The nanobody covered a patch of holo-[acyl-carrier-protein] synthase from Actinomycetota where two strands run beside a helix. This surface offered hydrophobic side chains, accessible backbone groups and several positively charged residues.

The target sequence was: MILGTGVDTVSLSRFESKLAETPRLKDRLFLDIETLNNGAEASIQTLAGRFAAKEAVIKALGGEPGIEWHGIEVGKESSGKPVIWLHGETAKLALRAGVRKLHVSISHDGDVAVAFVVAEGDPQ

The starting nanobody was: EVQLVESGGGLVQPGRSLTLSCAASGFTFSFYTMGWYRQAPGKQRELVAAIYRTVTYDADSVKGRFTISRDNAKNSIYLQMNSLRPEDTALYYCAAFGLNAPGDYWGQGTQVTVSS

In silico complex, binder last:
Amino acid sequence: MILGTGVDTVSLSRFESKLAETPRLKDRLFLDIETLNNGAEASIQTLAGRFAAKEAVIKALGGEPGIEWHGIEVGKESSGKPVIWLHGETAKLALRAGVRKLHVSISHDGDVAVAFVVAEGDPQ
Amino acid sequence: EVQLVESGGGLVQPGRSLTLSCAASGFTFSFYTMGWYRQAPGKQRELVAAIYRTVTYDADSVKGRFTISRDNAKNSIYLQMNSLRPEDTALYYCAAFGLNAPGDYWGQGTQVTVSS
Repeated sequence: MILGTGVDTVSLSRFESKLAETPRLKDRLFLDIETLNNGAEASIQTLAGRFAAKEAVIKALGGEPGIEWHGIEVGKESSGKPVIWLHGETAKLALRAGVRKLHVSISHDGDVAVAFVVAEGDPQ
Repeated sequence: EVQLVESGGGLVQPGRSLTLSCAASGFTFSFYTMGWYRQAPGKQRELVAAIYRTVTYDADSVKGRFTISRDNAKNSIYLQMNSLRPEDTALYYCAAFGLNAPGDYWGQGTQVTVSS
């Protein structure tokens, strides 16, 4: 059953400006693996989409305290389909909430990245 | 082909212990979250305990009495059930799921009956 949903939008231009203004922000938001795309440095479009996905996950999990940026890893399958891995305390919180699946979709149009997340599992 | 095979169920008296086992095959065991679910007659299936890597969860109704464990070398999980109560009577299912996998895998279930 659906336990929660989350949607988030990110302005690419505003996000790019924030990353430029705050040199450590990229490292605070992303794991090292998330800053790469096919072995090369990820574009602002990719990073904005991944950040939108992290925000959507937090919303889908109900905004629980203890969810950290590095506890949510946004990756992709060989097909390019986005996937979510959870780590540390974030993984424990999701397990406690009865989450069995996190579905994610990421899209871009113009200056906007959008991510949608569905958490599926068993109510606790 | 994915298979989850539960064993260790039976009829026991209140206050006694049982250990359930689940042997898994046909997928990369160490990457999956494993769980024990139970369903009593006329009730919805509920999560009893789950384990992802070394992170565990126990439902409030069984906390302190049931312990899930995992042996990746044997592709198996276990549920140690202590201080069994009549309300623990149910069909117990082994399950495997991945957060980004297309589906879940379920065993056929093993019956646990707690009665005098």

All structures and binding outcomes here were computed rather than measured, and may be mistaken. Residues are numbered sequentially along each chain, without an antibody numbering scheme.

At the start, the binder's CDR3 loop lay against the target strands at V83 to L86 and R100 to L102, while CDR2 met the helix at K92, L95 and R96. Each candidate added one mutation to the running best and was compared with it.

The first candidate, N100M, replaced a CDR3 asparagine that rested against target V83 and hydrogen-bonded to the backbone of I84. Predicted binding was far weaker. The nanobody could no longer be placed reliably, perhaps because a methionine side chain cannot supply the hydrogen bond that tied the loop to this strand.

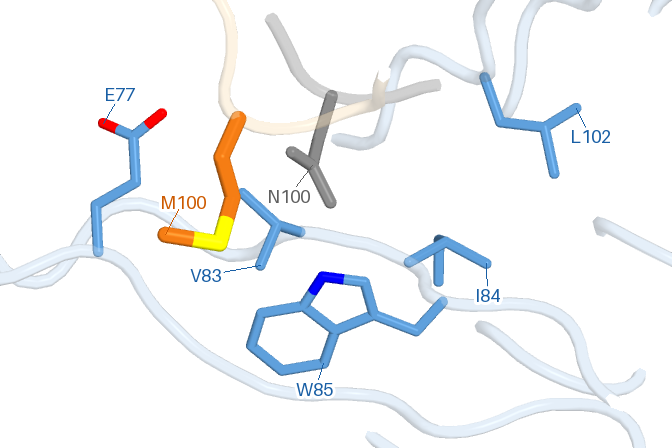
N100M is shown with the old side chain in gray, the new one in orange, and target residues including V83, I84 and W85 in blue. Each close-up shows one of several predicted models, with close polar atoms joined by dashes; the discussion ignores those that don't recur across predictions.

Next door, L99D changed a leucine that nestled against target L86, K101 and L102 and shared a backbone-to-backbone hydrogen bond with L102. The candidate underperformed badly in silico. No dependable binding geometry emerged, and the likely cause was the cost of burying a charge among the target's leucines.

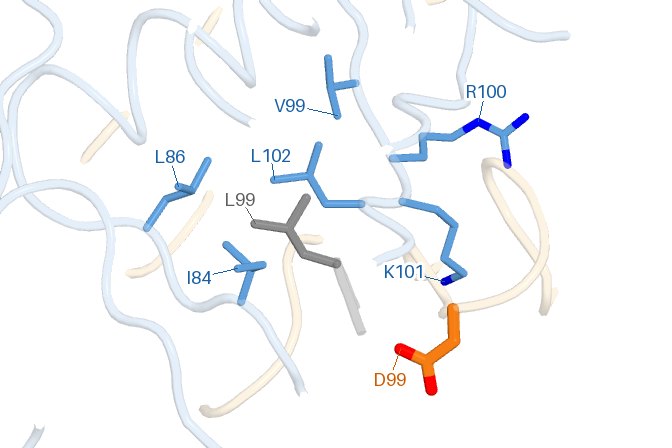
L99D is overlaid on the earlier design's pose, near target L86, K101 and L102.

L99I exchanged the same leucine, with its contacts to target L86, K101 and L102, for its isomer. Predicted affinity decreased sharply, and the modelled placement became uncertain. Hydrophobicity alone was apparently insufficient: isoleucine branches right beside the backbone, which may have crowded the close pairing with L102.

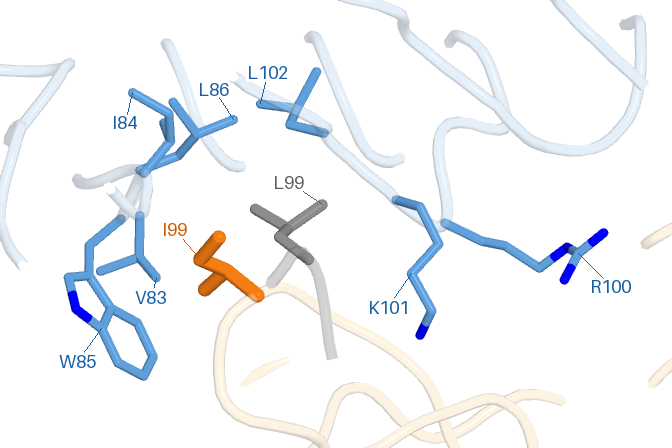
L99I is laid onto the earlier design's pose, with target I84, L86 and L102 nearby.

With L99K, a long, flexible lysine took the leucine's place against target L86, K101 and L102. Binding was predicted to be much weaker, with no trustworthy arrangement of the two proteins. A positive charge probably suited neither the hydrophobic contacts nor the neighboring target R100 and K101.

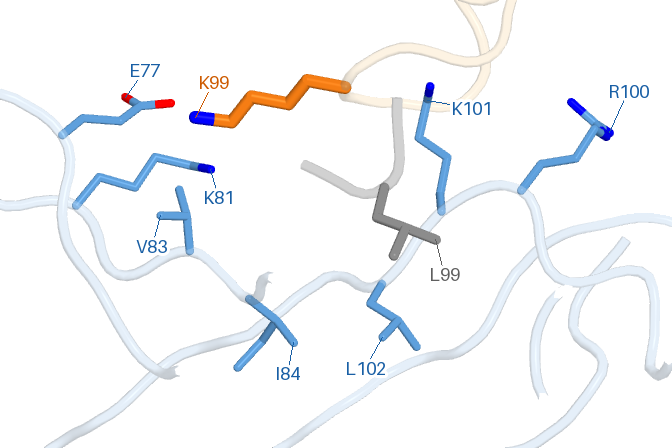
L99K is superimposed on the earlier design's pose, among target V83, I84, K101 and L102.

D104Q put a neutral amide in place of the CDR3 aspartate that formed salt bridges with target R100 and K101. A large decrease in predicted affinity followed. The complex was too uncertain to interpret, but glutamine cannot form salt bridges, so charge pairing had probably helped to hold the loop.

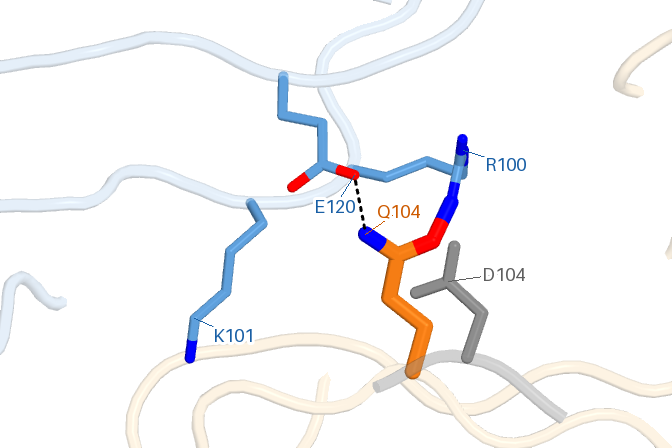
D104Q is shown with target R100, K101 and E120.

L99Y introduced an aromatic ring where the leucine met target L86, K101 and L102. Predicted binding was essentially unchanged, and the starting design remained the running best. Tyrosine preserved those contacts and the backbone hydrogen bond, and also reached target V99 and R100. Like leucine, it is uncharged, largely hydrophobic and unbranched at its first side-chain carbon, which may explain why it was tolerated.

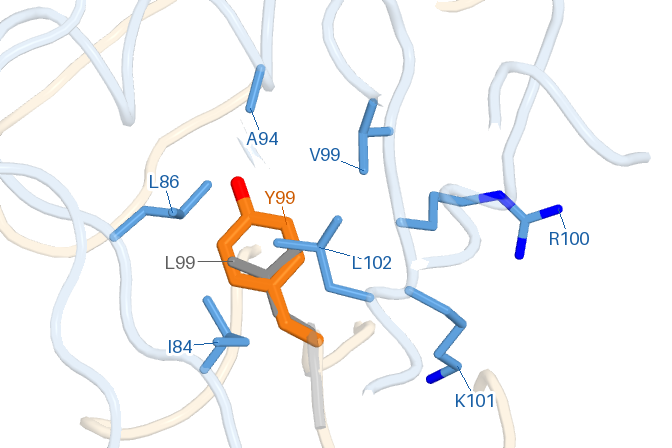
L99Y appears among target L86, V99, R100, K101 and L102.

G103K added a side chain to a CDR3 glycine whose backbone hydrogen-bonded to target K101. This candidate outperformed the starting design in silico and became the running best. The lysine only grazed K101, so its contacts did not explain the gain. Replacing a flexible glycine may have steadied the loop.

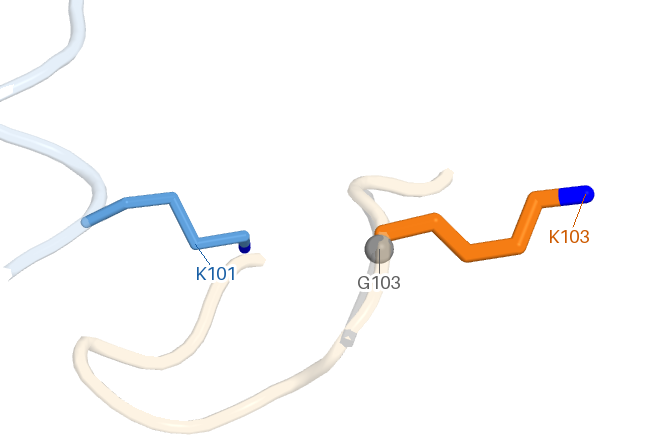
G103K is shown beside target K101.

On that background, F97M replaced a CDR3 phenylalanine lying against target L95 and R100. Predicted binding was far weaker, and no convincing bound arrangement was found. Methionine is hydrophobic too, but it probably could not substitute for a flat, rigid ring spanning the helix and strand.

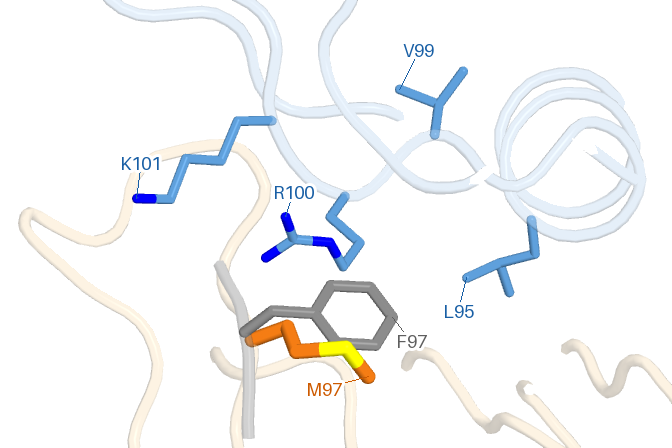
F97M is drawn with target L95, V99, R100 and K101.

G98N altered another CDR3 glycine that used its backbone to hydrogen-bond to target K101. Predicted affinity increased greatly, and the mutation joined G103K in the running best. Asparagine made the same bond, with no new contact to account for the improvement. It can adopt some backbone shapes typical of glycine while being less flexible, so it may have favored the bound conformation.

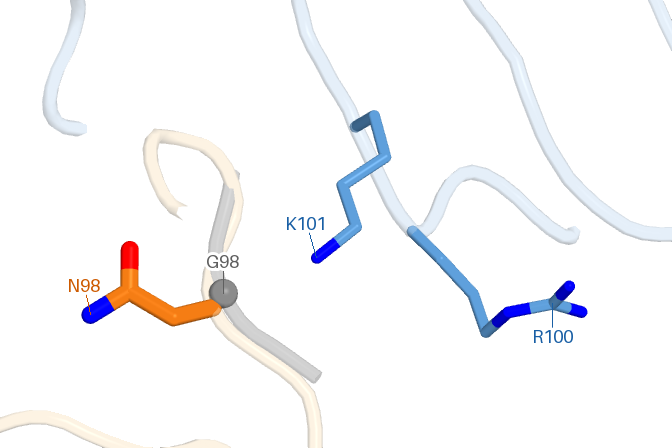
G98N appears next to target R100 and K101.

F97W enlarged the ring that sat against target L95 and R100. Predicted binding was stronger, and this mutation was carried forward with G98N and G103K. Tryptophan kept both contacts, while binder framework residue Y37 gained a hydrogen bond to R100. The broader aromatic face plausibly covered the leucine and the long arginine side chain more fully.

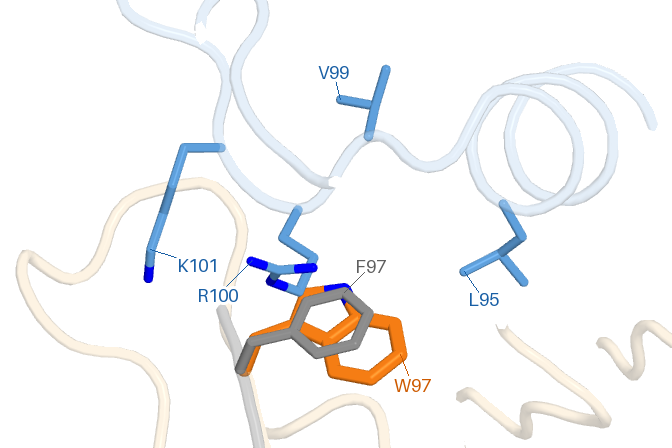
F97W is shown among target L95, V99, R100 and K101.

In CDR2, T56N swapped a threonine that only brushed target K92 for another small polar residue. Predicted affinity held steady, and the mutation was not kept. Asparagine made equally little contact with K92, suggesting that this side chain lay at the margin of the interface.

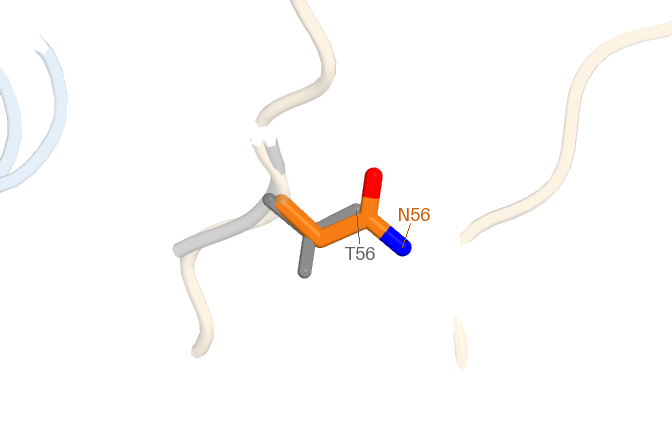
T56N is shown with no target residue close enough to draw.

P102R replaced a CDR3 proline that had only glancing contact with target K101. The candidate underperformed the running best in silico. Arginine engaged K101 no more closely, and binder D104 lost its packing against target R100. Losing proline's rigidity, or adding positive charge near a basic patch, could have been responsible.

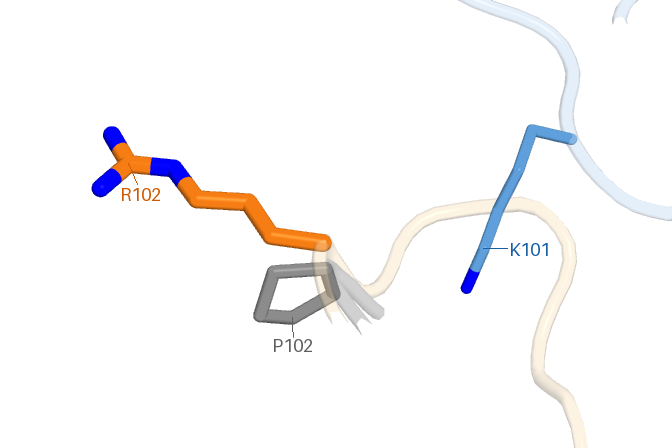
P102R is drawn alongside target K101.

Y52L removed a CDR2 aromatic ring that skimmed target W85 and L86. There was no appreciable change in predicted binding, so tyrosine stayed. Leucine lightly touched target L86 and A91, and neither side chain seemed to contribute much.

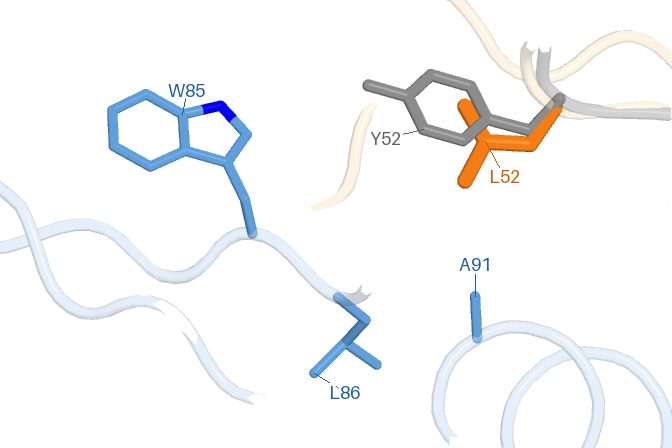
Y52L appears with target W85, L86 and A91.

K103Y changed the lysine introduced earlier, whose backbone by now hydrogen-bonded to target K101. The candidate performed on a par with the running best in silico, and lysine was retained. Tyrosine made the same backbone bond. That two such different residues served equally well suggested that the earlier gain came from replacing glycine rather than from adding charge.

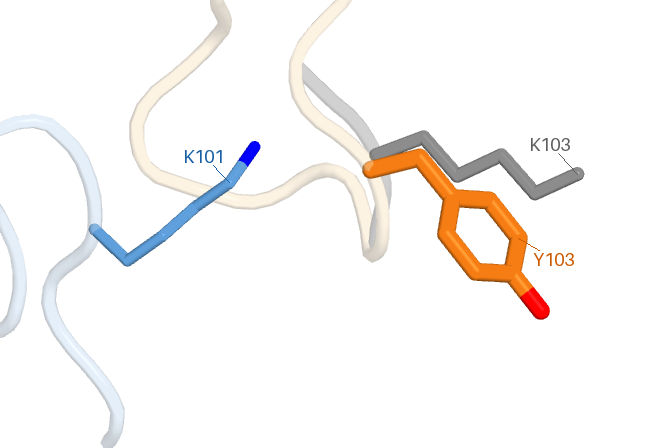
K103Y is shown next to target K101.

D104Y placed a ring where the aspartate leaned on target R100 and formed salt bridges with R100 and K101. Predicted affinity decreased steeply. Tyrosine lay against both residues but could not pair with their charges. Binder R45 also lost its salt bridge to target D122, along with its close approach to the like-charged R100. Packing was apparently a poor substitute for ion pairs.

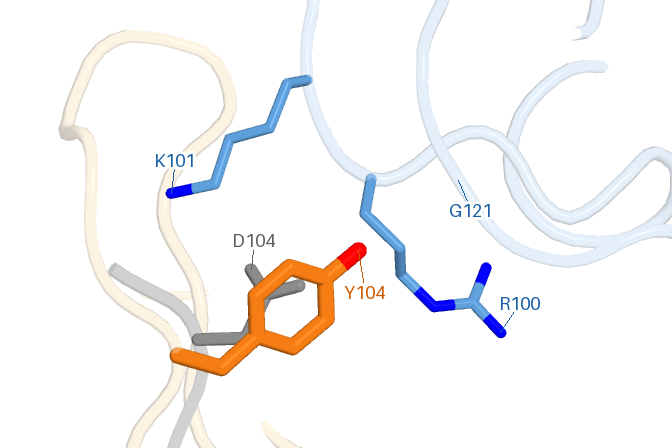
D104Y is drawn with target R100, K101 and G121.

Y57N shortened the CDR2 tyrosine that lay across L95 and R96 of the target helix. This candidate underperformed by a wide margin in silico. Asparagine still touched both residues and hydrogen-bonded to the L95 backbone, and binder Y37, V55 and L99 gained contacts. However, binder W97 lost its contact with L95, and K103 lost its backbone bond to target K101. The large ring may have seated the nanobody in a way that the new contacts could not reproduce.

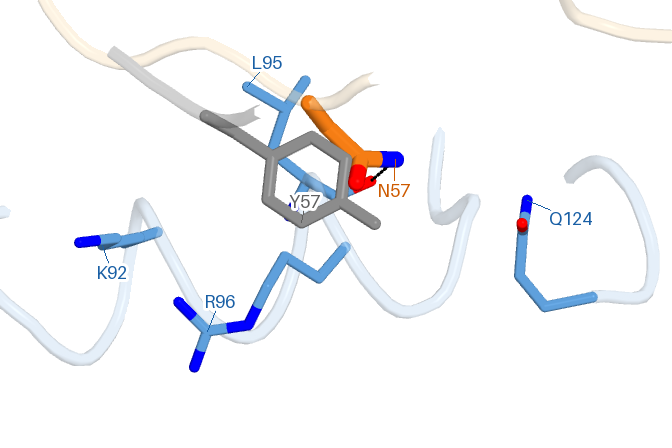
Y57N appears near target K92, L95, R96 and Q124.

D104W substituted tryptophan for the aspartate paired with target R100 and K101. Predicted binding was much weaker. The ring rested against R100 without either salt bridge, and binder Y37 lost its hydrogen bond to R100. Binder R45 again lost its contacts with target D122 and R100. Together with the glutamine and tyrosine results, this pointed to a need for a compact, negatively charged side chain.

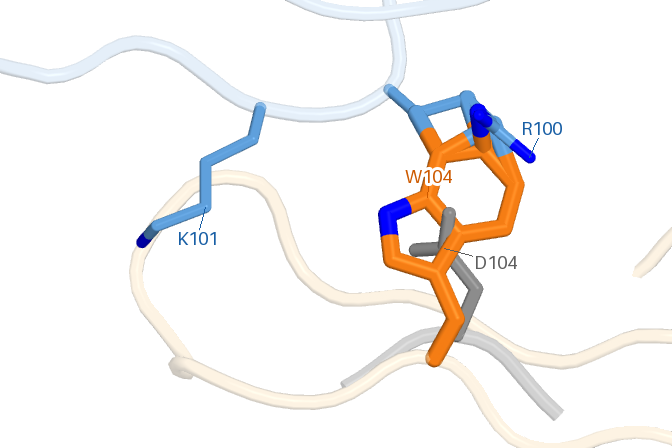
D104W is shown beside target R100 and K101.

T56F put a large hydrophobic residue in place of the CDR2 threonine that scarcely reached target K92. Predicted affinity stayed about level, leaving the running best unchanged. Phenylalanine also just brushed K92, so the position probably offered little target surface to cover.

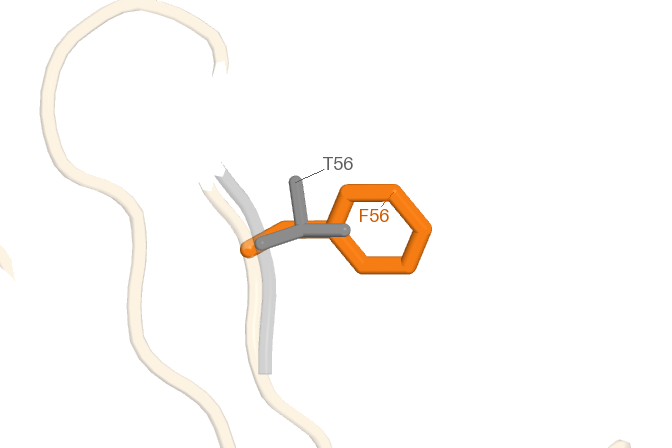
T56F is shown without target residues, as none is near enough to draw.

A101E added a negative charge at a CDR3 alanine whose backbone hydrogen-bonded to target K101. The candidate roughly matched the running best in silico and was not carried forward. Glutamate kept the backbone bond but formed no salt bridge, suggesting that an acid needed suitable geometry to benefit from the nearby lysine.

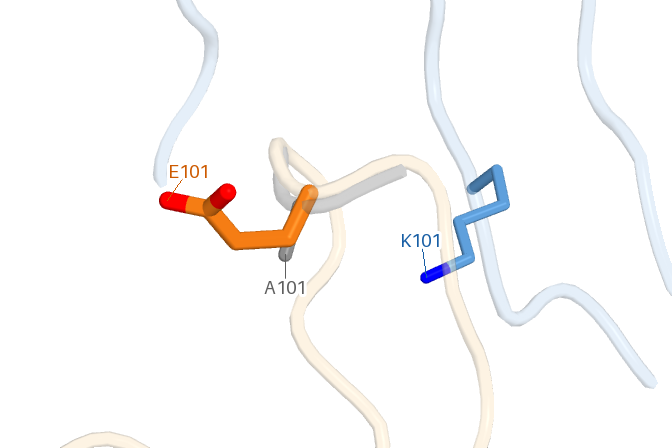
Binder mutation A101E is drawn with target K101.

The best design overall combined F97W, G98N and G103K. Its predicted binding was far stronger than that of the starting nanobody, and its interface was modelled with confidence.

Its sequence was: EVQLVESGGGLVQPGRSLTLSCAASGFTFSFYTMGWYRQAPGKQRELVAAIYRTVTYDADSVKGRFTISRDNAKNSIYLQMNSLRPEDTALYYCAAWNLNAPKDYWGQGTQVTVSS

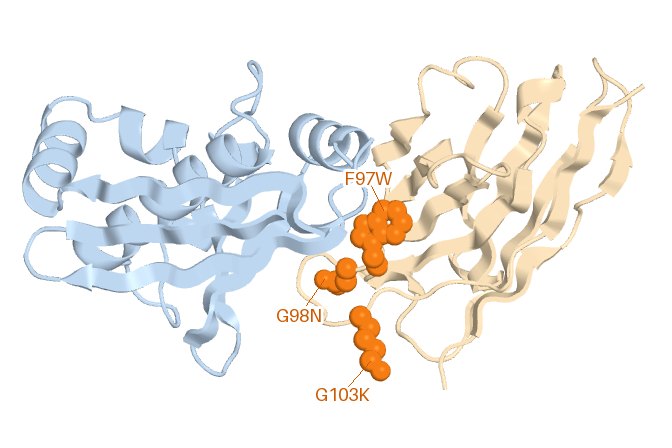
The whole final complex is shown with the target in pale blue, the binder in pale orange, and the side chains changed by F97W, G98N and G103K as orange spheres.

Against this target, the predictions favored a binder anchored to the strands by CDR3. Binder position 99 needed leucine or tyrosine against target L86 and L102, with its backbone paired to L102. Binder N100 supplied a hydrogen bond to the backbone of target I84, and D104 supplied the negative charge for target R100 and K101. Around target L95, large aromatic side chains were preferred: tryptophan at binder position 97 and tyrosine at 57.

Within CDR3, the predictions also favored asparagine over glycine at 98, lysine or tyrosine at 103, and proline over arginine at 102, possibly for their effects on loop shape. Binder positions 52, 56 and 101 tolerated the mutations tried without benefiting. The changes to avoid were a charge or a branch beside the backbone at 99, loss of the ring at 57 or 97, loss of the hydrogen-bonding amide at 100, and loss of the acid at 104.